An arginine on one helix of the target, an antibiotic biosynthesis monooxygenase from Actinomycetes, sat between two acidic side chains of an antibody Fv. The site around it combined helices rich in acidic residues with a neighboring strand.

Target sequence: MSVRIVLEMRVLDSCEPADFLREWDNVSKAVATFSGNLGQALGRSLLDDRIFFVTSDWIDEPSFRAFETSERQDELTAGLRSLRASARMNVQQILIEHKGDRP

Starting Fv: VH: QVQLVESGGGLIQPGGSLRLSCAASGFTISKVDLSWVRQAPGKGLEWVSVIWAGGRTNYADSVKGRFTISRDNSKNTLYLQMNSLRAEDTAVYYCARLQGYFEPFRYWGQGTLVTVSS VL: QSALTQPPSASGSPGQSVTISCTGTSSDFDDDSYFSWYQQHPGKAPKLMIYEDSERLSGVPDRFSGSKSGNTASLTVSGLQAEDEADYYCSSYVFSLRAWVFGGGTKLTVL

Folding the sequences together gives this model.
Amino acid sequence: MSVRIVLEMRVLDSCEPADFLREWDNVSKAVATFSGNLGQALGRSLLDDRIFFVTSDWIDEPSFRAFETSERQDELTAGLRSLRASARMNVQQILIEHKGDRP
Amino acid sequence: QVQLVESGGGLIQPGGSLRLSCAASGFTISKVDLSWVRQAPGKGLEWVSVIWAGGRTNYADSVKGRFTISRDNSKNTLYLQMNSLRAEDTAVYYCARLQGYFEPFRYWGQGTLVTVSS
Amino acid sequence: QSALTQPPSASGSPGQSVTISCTGTSSDFDDDSYFSWYQQHPGKAPKLMIYEDSERLSGVPDRFSGSKSGNTASLTVSGLQAEDEADYYCSSYVFSLRAWVFGGGTKLTVL
């Protein structure tokens, strides 16, 4: 059904973490307006404070791929791409999801 | 609508200098990652240089210290300044725009030929 | 001479399948490396076909498919057609070098 993108990024030593967070927040708000986007979250690794994890949920894989190859995505994310020392991506189909009983 | 048009190629003697231009249309060059890629006649593709949207640059070892990538945002134009040219720099030079999370070369110009010969 | 090694040539008859390999060194390439594939006809600029190992760019026929195992990427052209005769290049962005590497290219001949 829906897909989840998990993008792990290590930021450059020269990058202030606060600058990365602010840039990501602005980009994420814009991404949330794309057709098929279900939301994003940014996490920082508790083991290495230069490693960040983006999760981005989409209604289906075609919606994500249309965004990924769009002109707007390229311009929108160029700043973030310039701040990473490395990256890797995992694209997942969500098979089972339960909400916790005690919010 | 994305277009990249290279110019400034020609015949030059070894040790000479030449500046290539790449006129961009359909996008703002300061917002994207741009690259030069070259191809010697009858040979494969070789990455030459990049300028990232934030203005940082990098170069292939074969050209480092001799070539300088730059851009003029007011003219929406990318440049490659080539100094101390050598015969092995003879190639078609492509301007390319990178797109996507892992930086494939999505858009290419038609190329401009640089011939370095006595 | 490239850190990405491709066979210099490949061939097949119309309707057959051909696979072109692209193998990197283990020090610069691993399971987390991402490969792209380019087609180049004579006298033309390269054209991006496959990105992120296996994703076809919009407009690329589905007879072109990509895959990866370890440090080896593969491009398979099924249902081979005359217009598929071209040079094919693999490439990857190497984060540790902040640089792109191209394979040496494979000339695909349709017999």

Every structure here was modeled, and every binding outcome was predicted from those models rather than measured. Binder residues are labeled heavy or light and numbered sequentially along each chain.

That arginine, target R81, initially formed salt bridges with heavy D33 and E103, while heavy R97 paired with target E71 and D74. Heavy Y101 and F102 and light Y34 and F95 covered the target stretch from R84 to M89. Each candidate was built from and compared with the best design so far, called the parent sequence.

The first candidate combined heavy R56->M with heavy Q99->N and was predicted to bind far more weakly. In the parent sequence, heavy R56 in CDR-H2 hydrogen-bonded to the backbone of target S82, and heavy Q99 in CDR-H3 bonded to the backbone of target S70 while resting against target D74. Methionine cannot donate such a bond and asparagine has less reach, but the candidate could not be placed reliably, and neither substitution could be singled out.

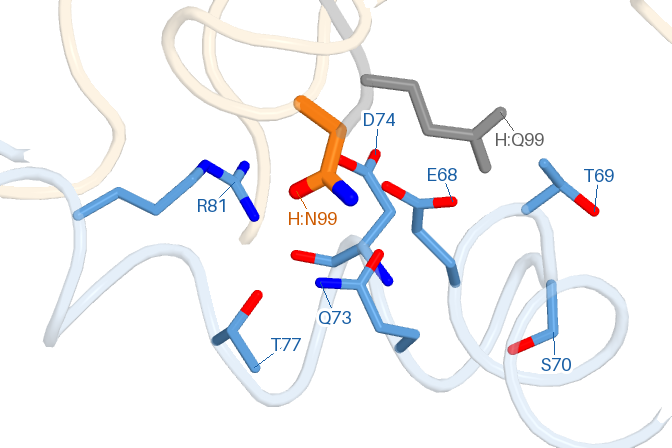
Heavy Q99->N overlaid on the parent pose near target S70 and D74, with the old side chain gray, the new one orange and target residues blue. The close-ups each come from a single predicted structure, whose polar contacts are dashed; the description keeps to bonds found in a majority of the models.

Light L57->H, in CDR-L2, was far inferior by the score. The leucine had made no consistent contact with the target, yet the histidine version had no dependable binding position. The contacts did not explain this result.

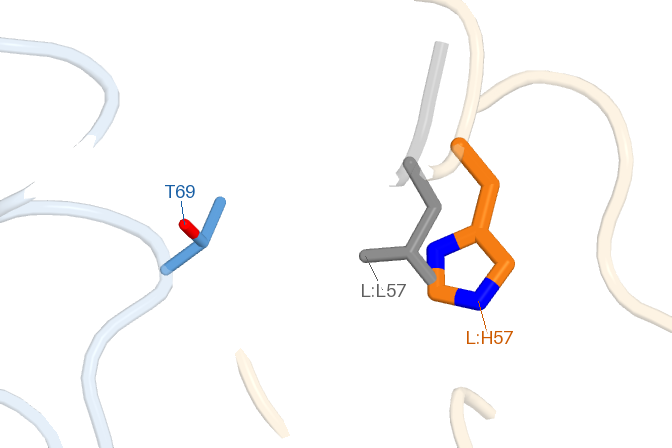
Light L57->H, shown with target T69.

With heavy R106->K and light E55->Q, the Fv was predicted to bind more tightly, and it became the parent sequence. The CDR-H3 lysine hydrogen-bonded to the backbone of target T69, whereas the arginine had lacked a steady partner. In CDR-L2, glutamine traded a salt bridge to target R65 for a hydrogen bond and removed a negative charge near target E61. Either the new backbone bond or reduced repulsion may have helped, even though heavy Y101 lost contact with target F64.

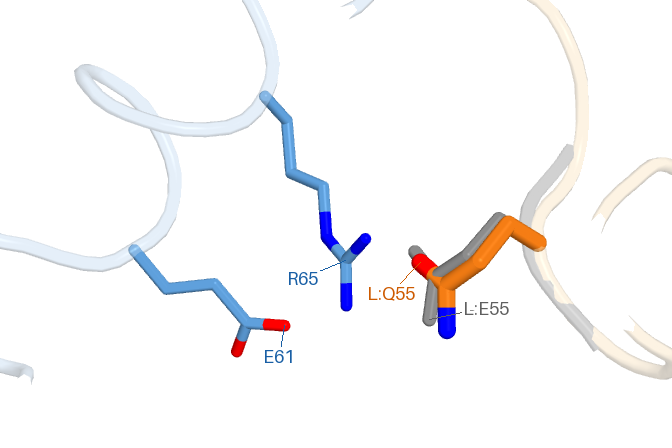
Light E55->Q beside target E61 and R65.

Heavy D33->N in CDR-H1 gave much weaker predicted binding. The aspartate had formed a salt bridge with target R81, and the asparagine version yielded no trustworthy complex. Because the two side chains are nearly the same size, the missing negative charge was the likely cause.

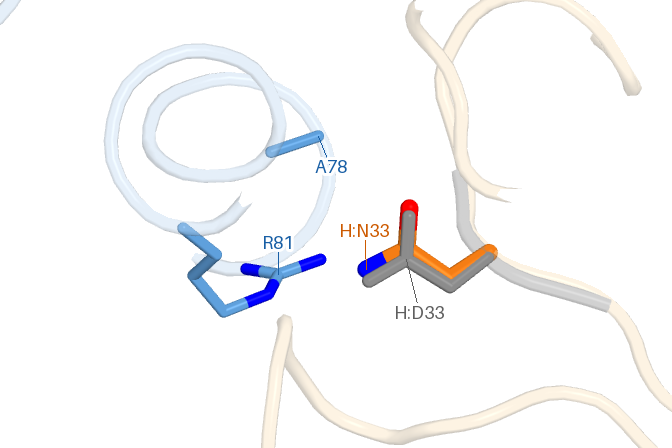
Heavy D33->N overlaid on the parent pose near target A78 and R81.

Pairing heavy G54->L with light D32->E produced a candidate superior by the score, and both were carried forward. In CDR-H2, leucine rested against target S82, where glycine had offered no stable contact. In CDR-L1, the longer glutamate kept the salt bridge to target R88 and also lay against that residue. Both plausibly improved the fit, though their shares were not separated.

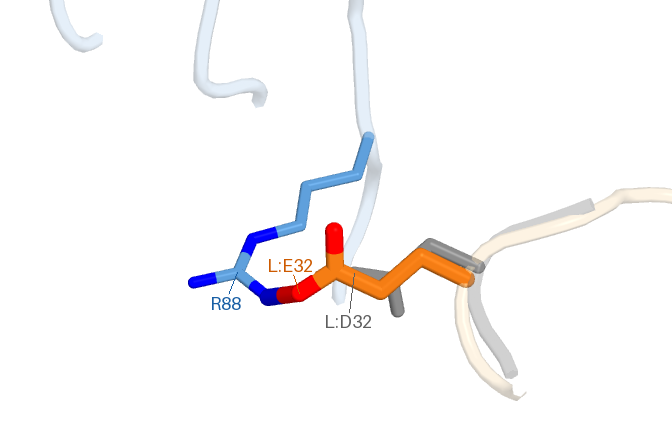
Light D32->E beside target R88.

Heavy L54->H together with heavy K106->H was predicted to bind more weakly. Heavy H54 only grazed target S82, and heavy H106 brushed target T69 without the lysine's hydrogen bond. Heavy Y107 also lost its hydrogen bond to target E71, and light Y51 its packing against target E68. Rigid rings may have fitted these positions less well than the flexible side chains they replaced.

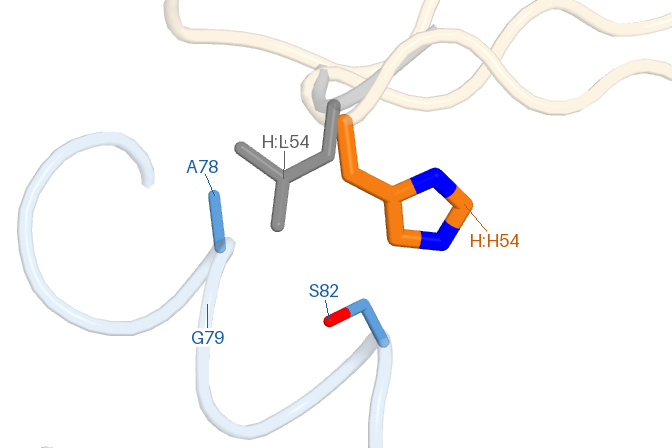
Heavy L54->H near target A78, G79 and S82.

A candidate carrying heavy Y101->K and light Y51->Q proved far inferior by the score. Heavy Y101 had lain against target E68, Q73 and M89, with its backbone bonded to target R84. Light Y51, a framework residue, had hydrogen-bonded to target E68 and covered target T69. No reliable complex emerged, perhaps because two broad aromatic surfaces were removed at once.

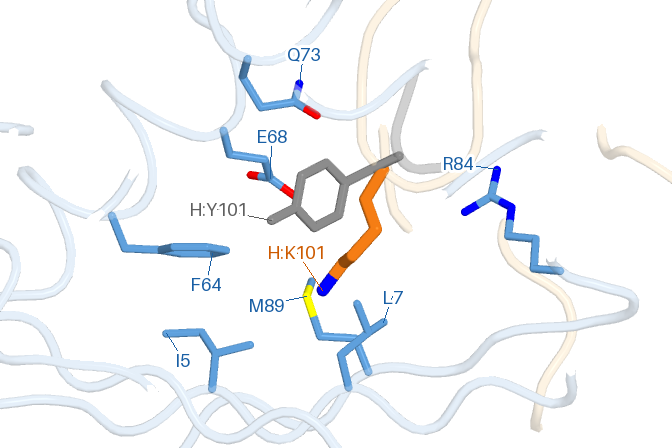
Heavy Y101->K overlaid on the parent pose among target E68, Q73, R84 and M89.

After heavy G100->D in CDR-H3, predicted binding was far weaker. The glycine had sat just within reach of target D74 and R81, and the aspartate version found no convincing placement. An added side chain could have crowded the loop, disfavored its backbone shape or repelled target D74.

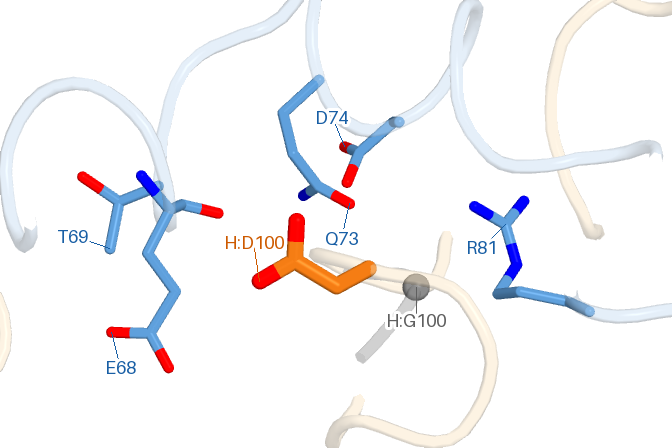
Heavy G100->D overlaid on the parent pose near target D74 and R81.

Heavy Y101->P with light E32->D was predicted to bind much more weakly, and its binding position was uncertain. Proline removed the ring that had met target E68, Q73 and M89, and it constrains the backbone, which here had bonded to target R84. Light D32 had paired with target R88 in earlier designs, so proline was the likelier cause, although it was not tested alone.

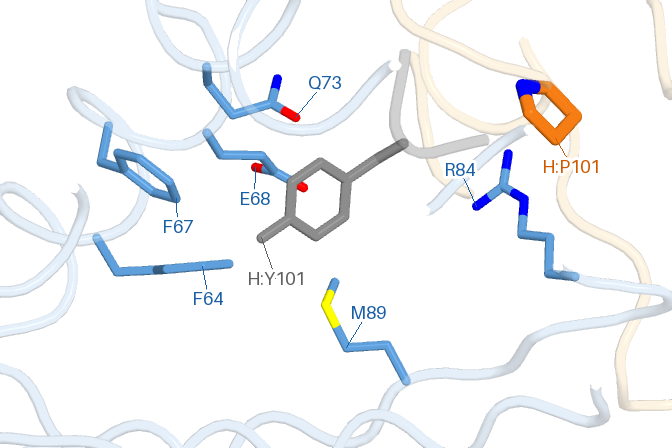
Heavy Y101->P overlaid on the parent pose among target E68, Q73, R84 and M89.

The single substitution heavy Q99->G was superior by the score and entered the parent sequence. By this stage the glutamine only skimmed target E68, T69 and D74, and the glycine likewise only skimmed target D74 and R81. The gains appeared elsewhere: heavy V32 settled against target E75, while heavy K106 added a salt bridge to target E71 and contact with target D74. Removing a little-used side chain apparently let other residues fit more closely.

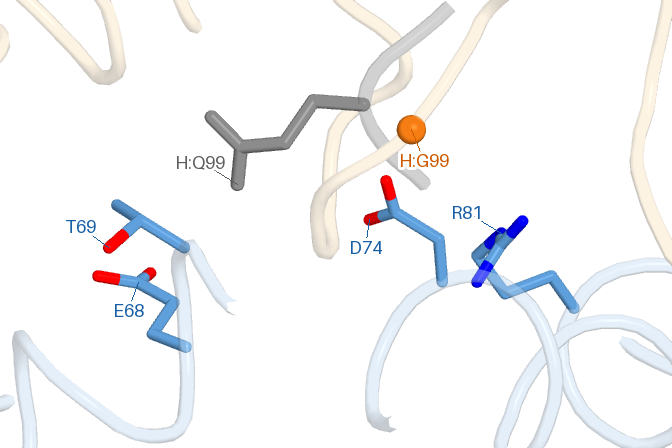
Heavy Q99->G near target E68, T69, D74 and R81.

Combining heavy F27->N and heavy L98->F left the Fv far inferior by the score. Heavy F27 in CDR-H1 had made only glancing contact with target E75, as had heavy L98 in CDR-H3 with target D74. Such slight contacts did not explain why the candidate lacked a reliable placement, though the original residues may have supported the shapes of their loops.

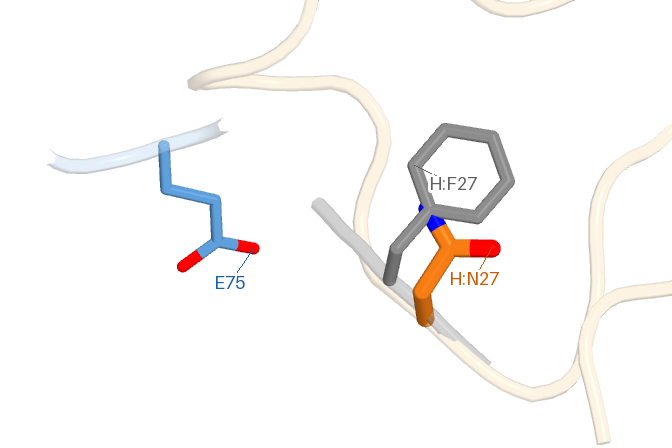
Heavy F27->N overlaid on the parent pose near target E75.

For heavy G100->Y plus heavy Y107->E, the prediction was much weaker binding. The backbone of heavy G100 now hydrogen-bonded to target D74 and R81 in the parent sequence, and heavy Y107 both touched and hydrogen-bonded to target E71. The candidate gave no dependable complex. A bulky ring at a close backbone contact and a new acid facing target E71 were both plausible causes.

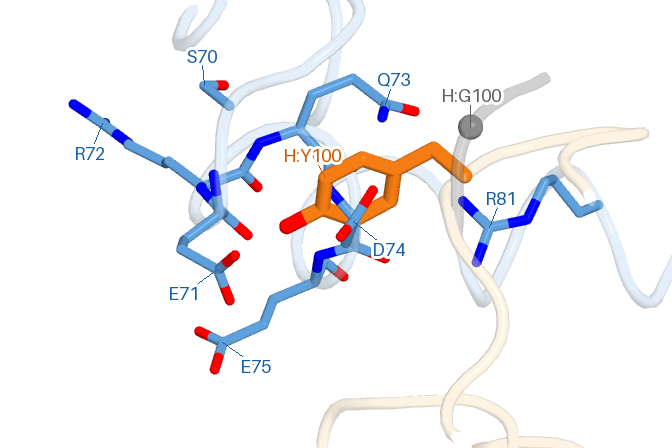
Heavy G100->Y overlaid on the parent pose near target E71, D74 and R81.

Heavy R97->H, at the base of CDR-H3, was predicted to bind far more weakly. Arginine had bridged target E71 and D74, whereas the histidine version could not be positioned with confidence. Being shorter and mostly uncharged at neutral pH, histidine probably could not serve this acidic pair.

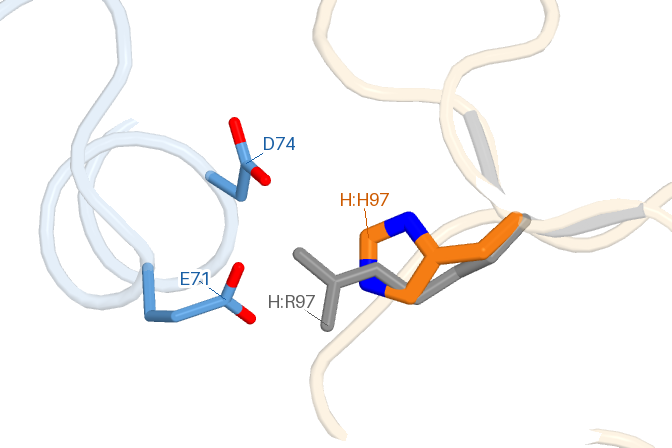
Heavy R97->H overlaid on the parent pose beside target E71 and D74.

Heavy R97->I accompanied by heavy G100->A came out far inferior by the score, with no settled binding position. Isoleucine offered no charge for target E71 and D74, and alanine added a methyl group where the loop backbone had met target D74 and R81. The result fitted the earlier substitutions at both positions but did not show whether alanine alone would be tolerated.

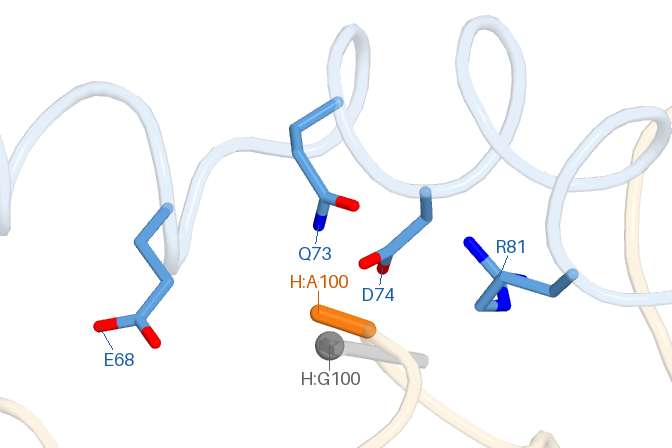
Heavy G100->A overlaid on the parent pose near target D74 and R81.

The candidate with light Y34->W and light F95->L was predicted to bind much more weakly. In CDR-L1, tryptophan touched target M89 but lacked the tyrosine's hydrogen bond to that backbone and its contact with target R88. In CDR-L3, leucine reached only target S86, where phenylalanine had spanned target R84 through A87. Heavy V32, Y101 and K106 also lost packing against target E75, Q73 and D74, respectively, suggesting that a poorer fit along the strand spread across the interface.

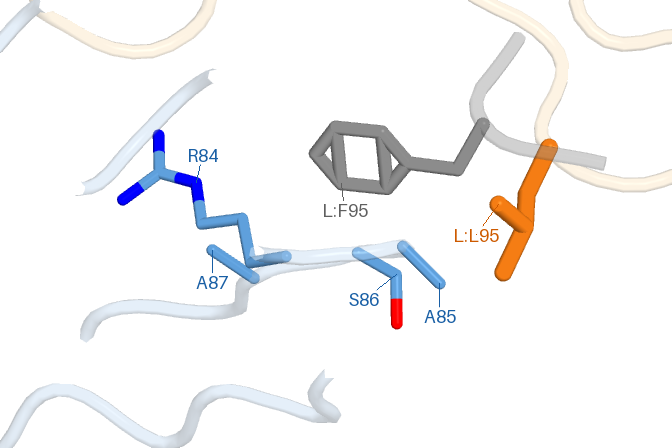
Light F95->L along target R84, A85, S86 and A87.

Introducing heavy L98->K and light E32->F made the design far inferior by the score. The modeled Fv took up a different position, with heavy K98 paired to target E16 and light F32 against target L21, R22 and D25. The salt bridge from light E32 to target R88 was gone, as was the faint contact of heavy L98 with target D74. The new contacts evidently did not make up for leaving the original arrangement.

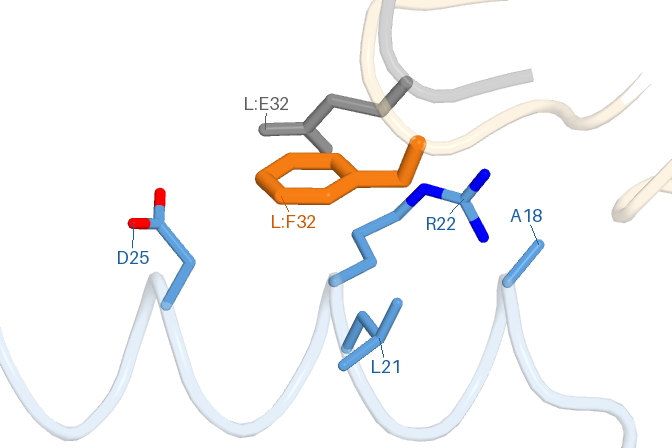
Light E32->F near target L21, R22 and D25, with the parent Fv overlaid on the candidate's pose.

Heavy L54->I with heavy F102->I was predicted to bind far more weakly. Heavy I54 kept contact with target S82 but not G79. In CDR-H3, heavy I102 merely brushed target R84, whereas phenylalanine had covered target A87, R88 and M89. Heavy E103 now touched target R81 without a salt bridge, and light F95 lost target A85. The flat ring may have suited the strand better than a branched side chain, but neither substitution was isolated.

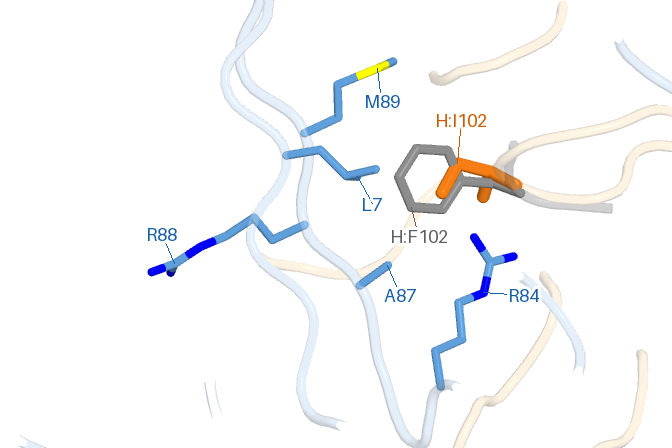
Heavy F102->I near target R84, A87, R88 and M89.

The best design overall was the parent sequence established by heavy Q99->G, which also carried heavy G54->L, heavy R106->K, light D32->E and light E55->Q. It was predicted to bind far more tightly than the starting Fv, and its interface was modeled with confidence.

Final Fv: VH: QVQLVESGGGLIQPGGSLRLSCAASGFTISKVDLSWVRQAPGKGLEWVSVIWALGRTNYADSVKGRFTISRDNSKNTLYLQMNSLRAEDTAVYYCARLGGYFEPFKYWGQGTLVTVSS VL: QSALTQPPSASGSPGQSVTISCTGTSSDFDDESYFSWYQQHPGKAPKLMIYEDSQRLSGVPDRFSGSKSGNTASLTVSGLQAEDEADYYCSSYVFSLRAWVFGGGTKLTVL

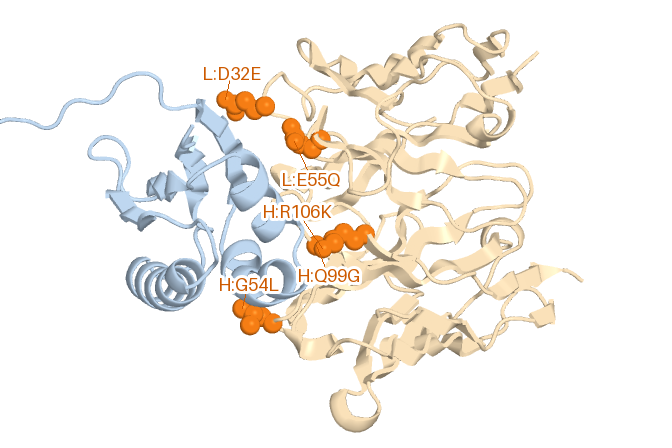
The whole final complex, with the target pale blue, the binder pale orange and side chains that differ from the start as orange spheres.

Taken together, the predictions favored a binder that matched the target's charges locally. Acids at heavy 33 and 103 met target R81, and arginine at heavy 97 and lysine at heavy 106 met target E71 and D74. Single substitutions gave the clearest support for heavy D33 and R97. Glutamate at light 32 beside target R88, neutral glutamine at light 55 near target E61 and R65, and leucine at heavy 54 against target G79 and S82 were favored too, although each arrived as half of a pair.

The favored interface also kept aromatic rings at heavy 101 and 102 and light 34 and 95 along the target strand, with tyrosines at light 51 and heavy 107 bonding to target E68 and E71. Glycine was preferred at heavy 99 and 100, where CDR-H3 approached target D74 and R81. The predictions argued against neutralizing the central charged residues, adding a side chain at heavy 100 or replacing the aromatic contacts, the last judged only from combined substitutions. They also disfavored histidine at light 57, so a position without a steady target contact was not necessarily free to change.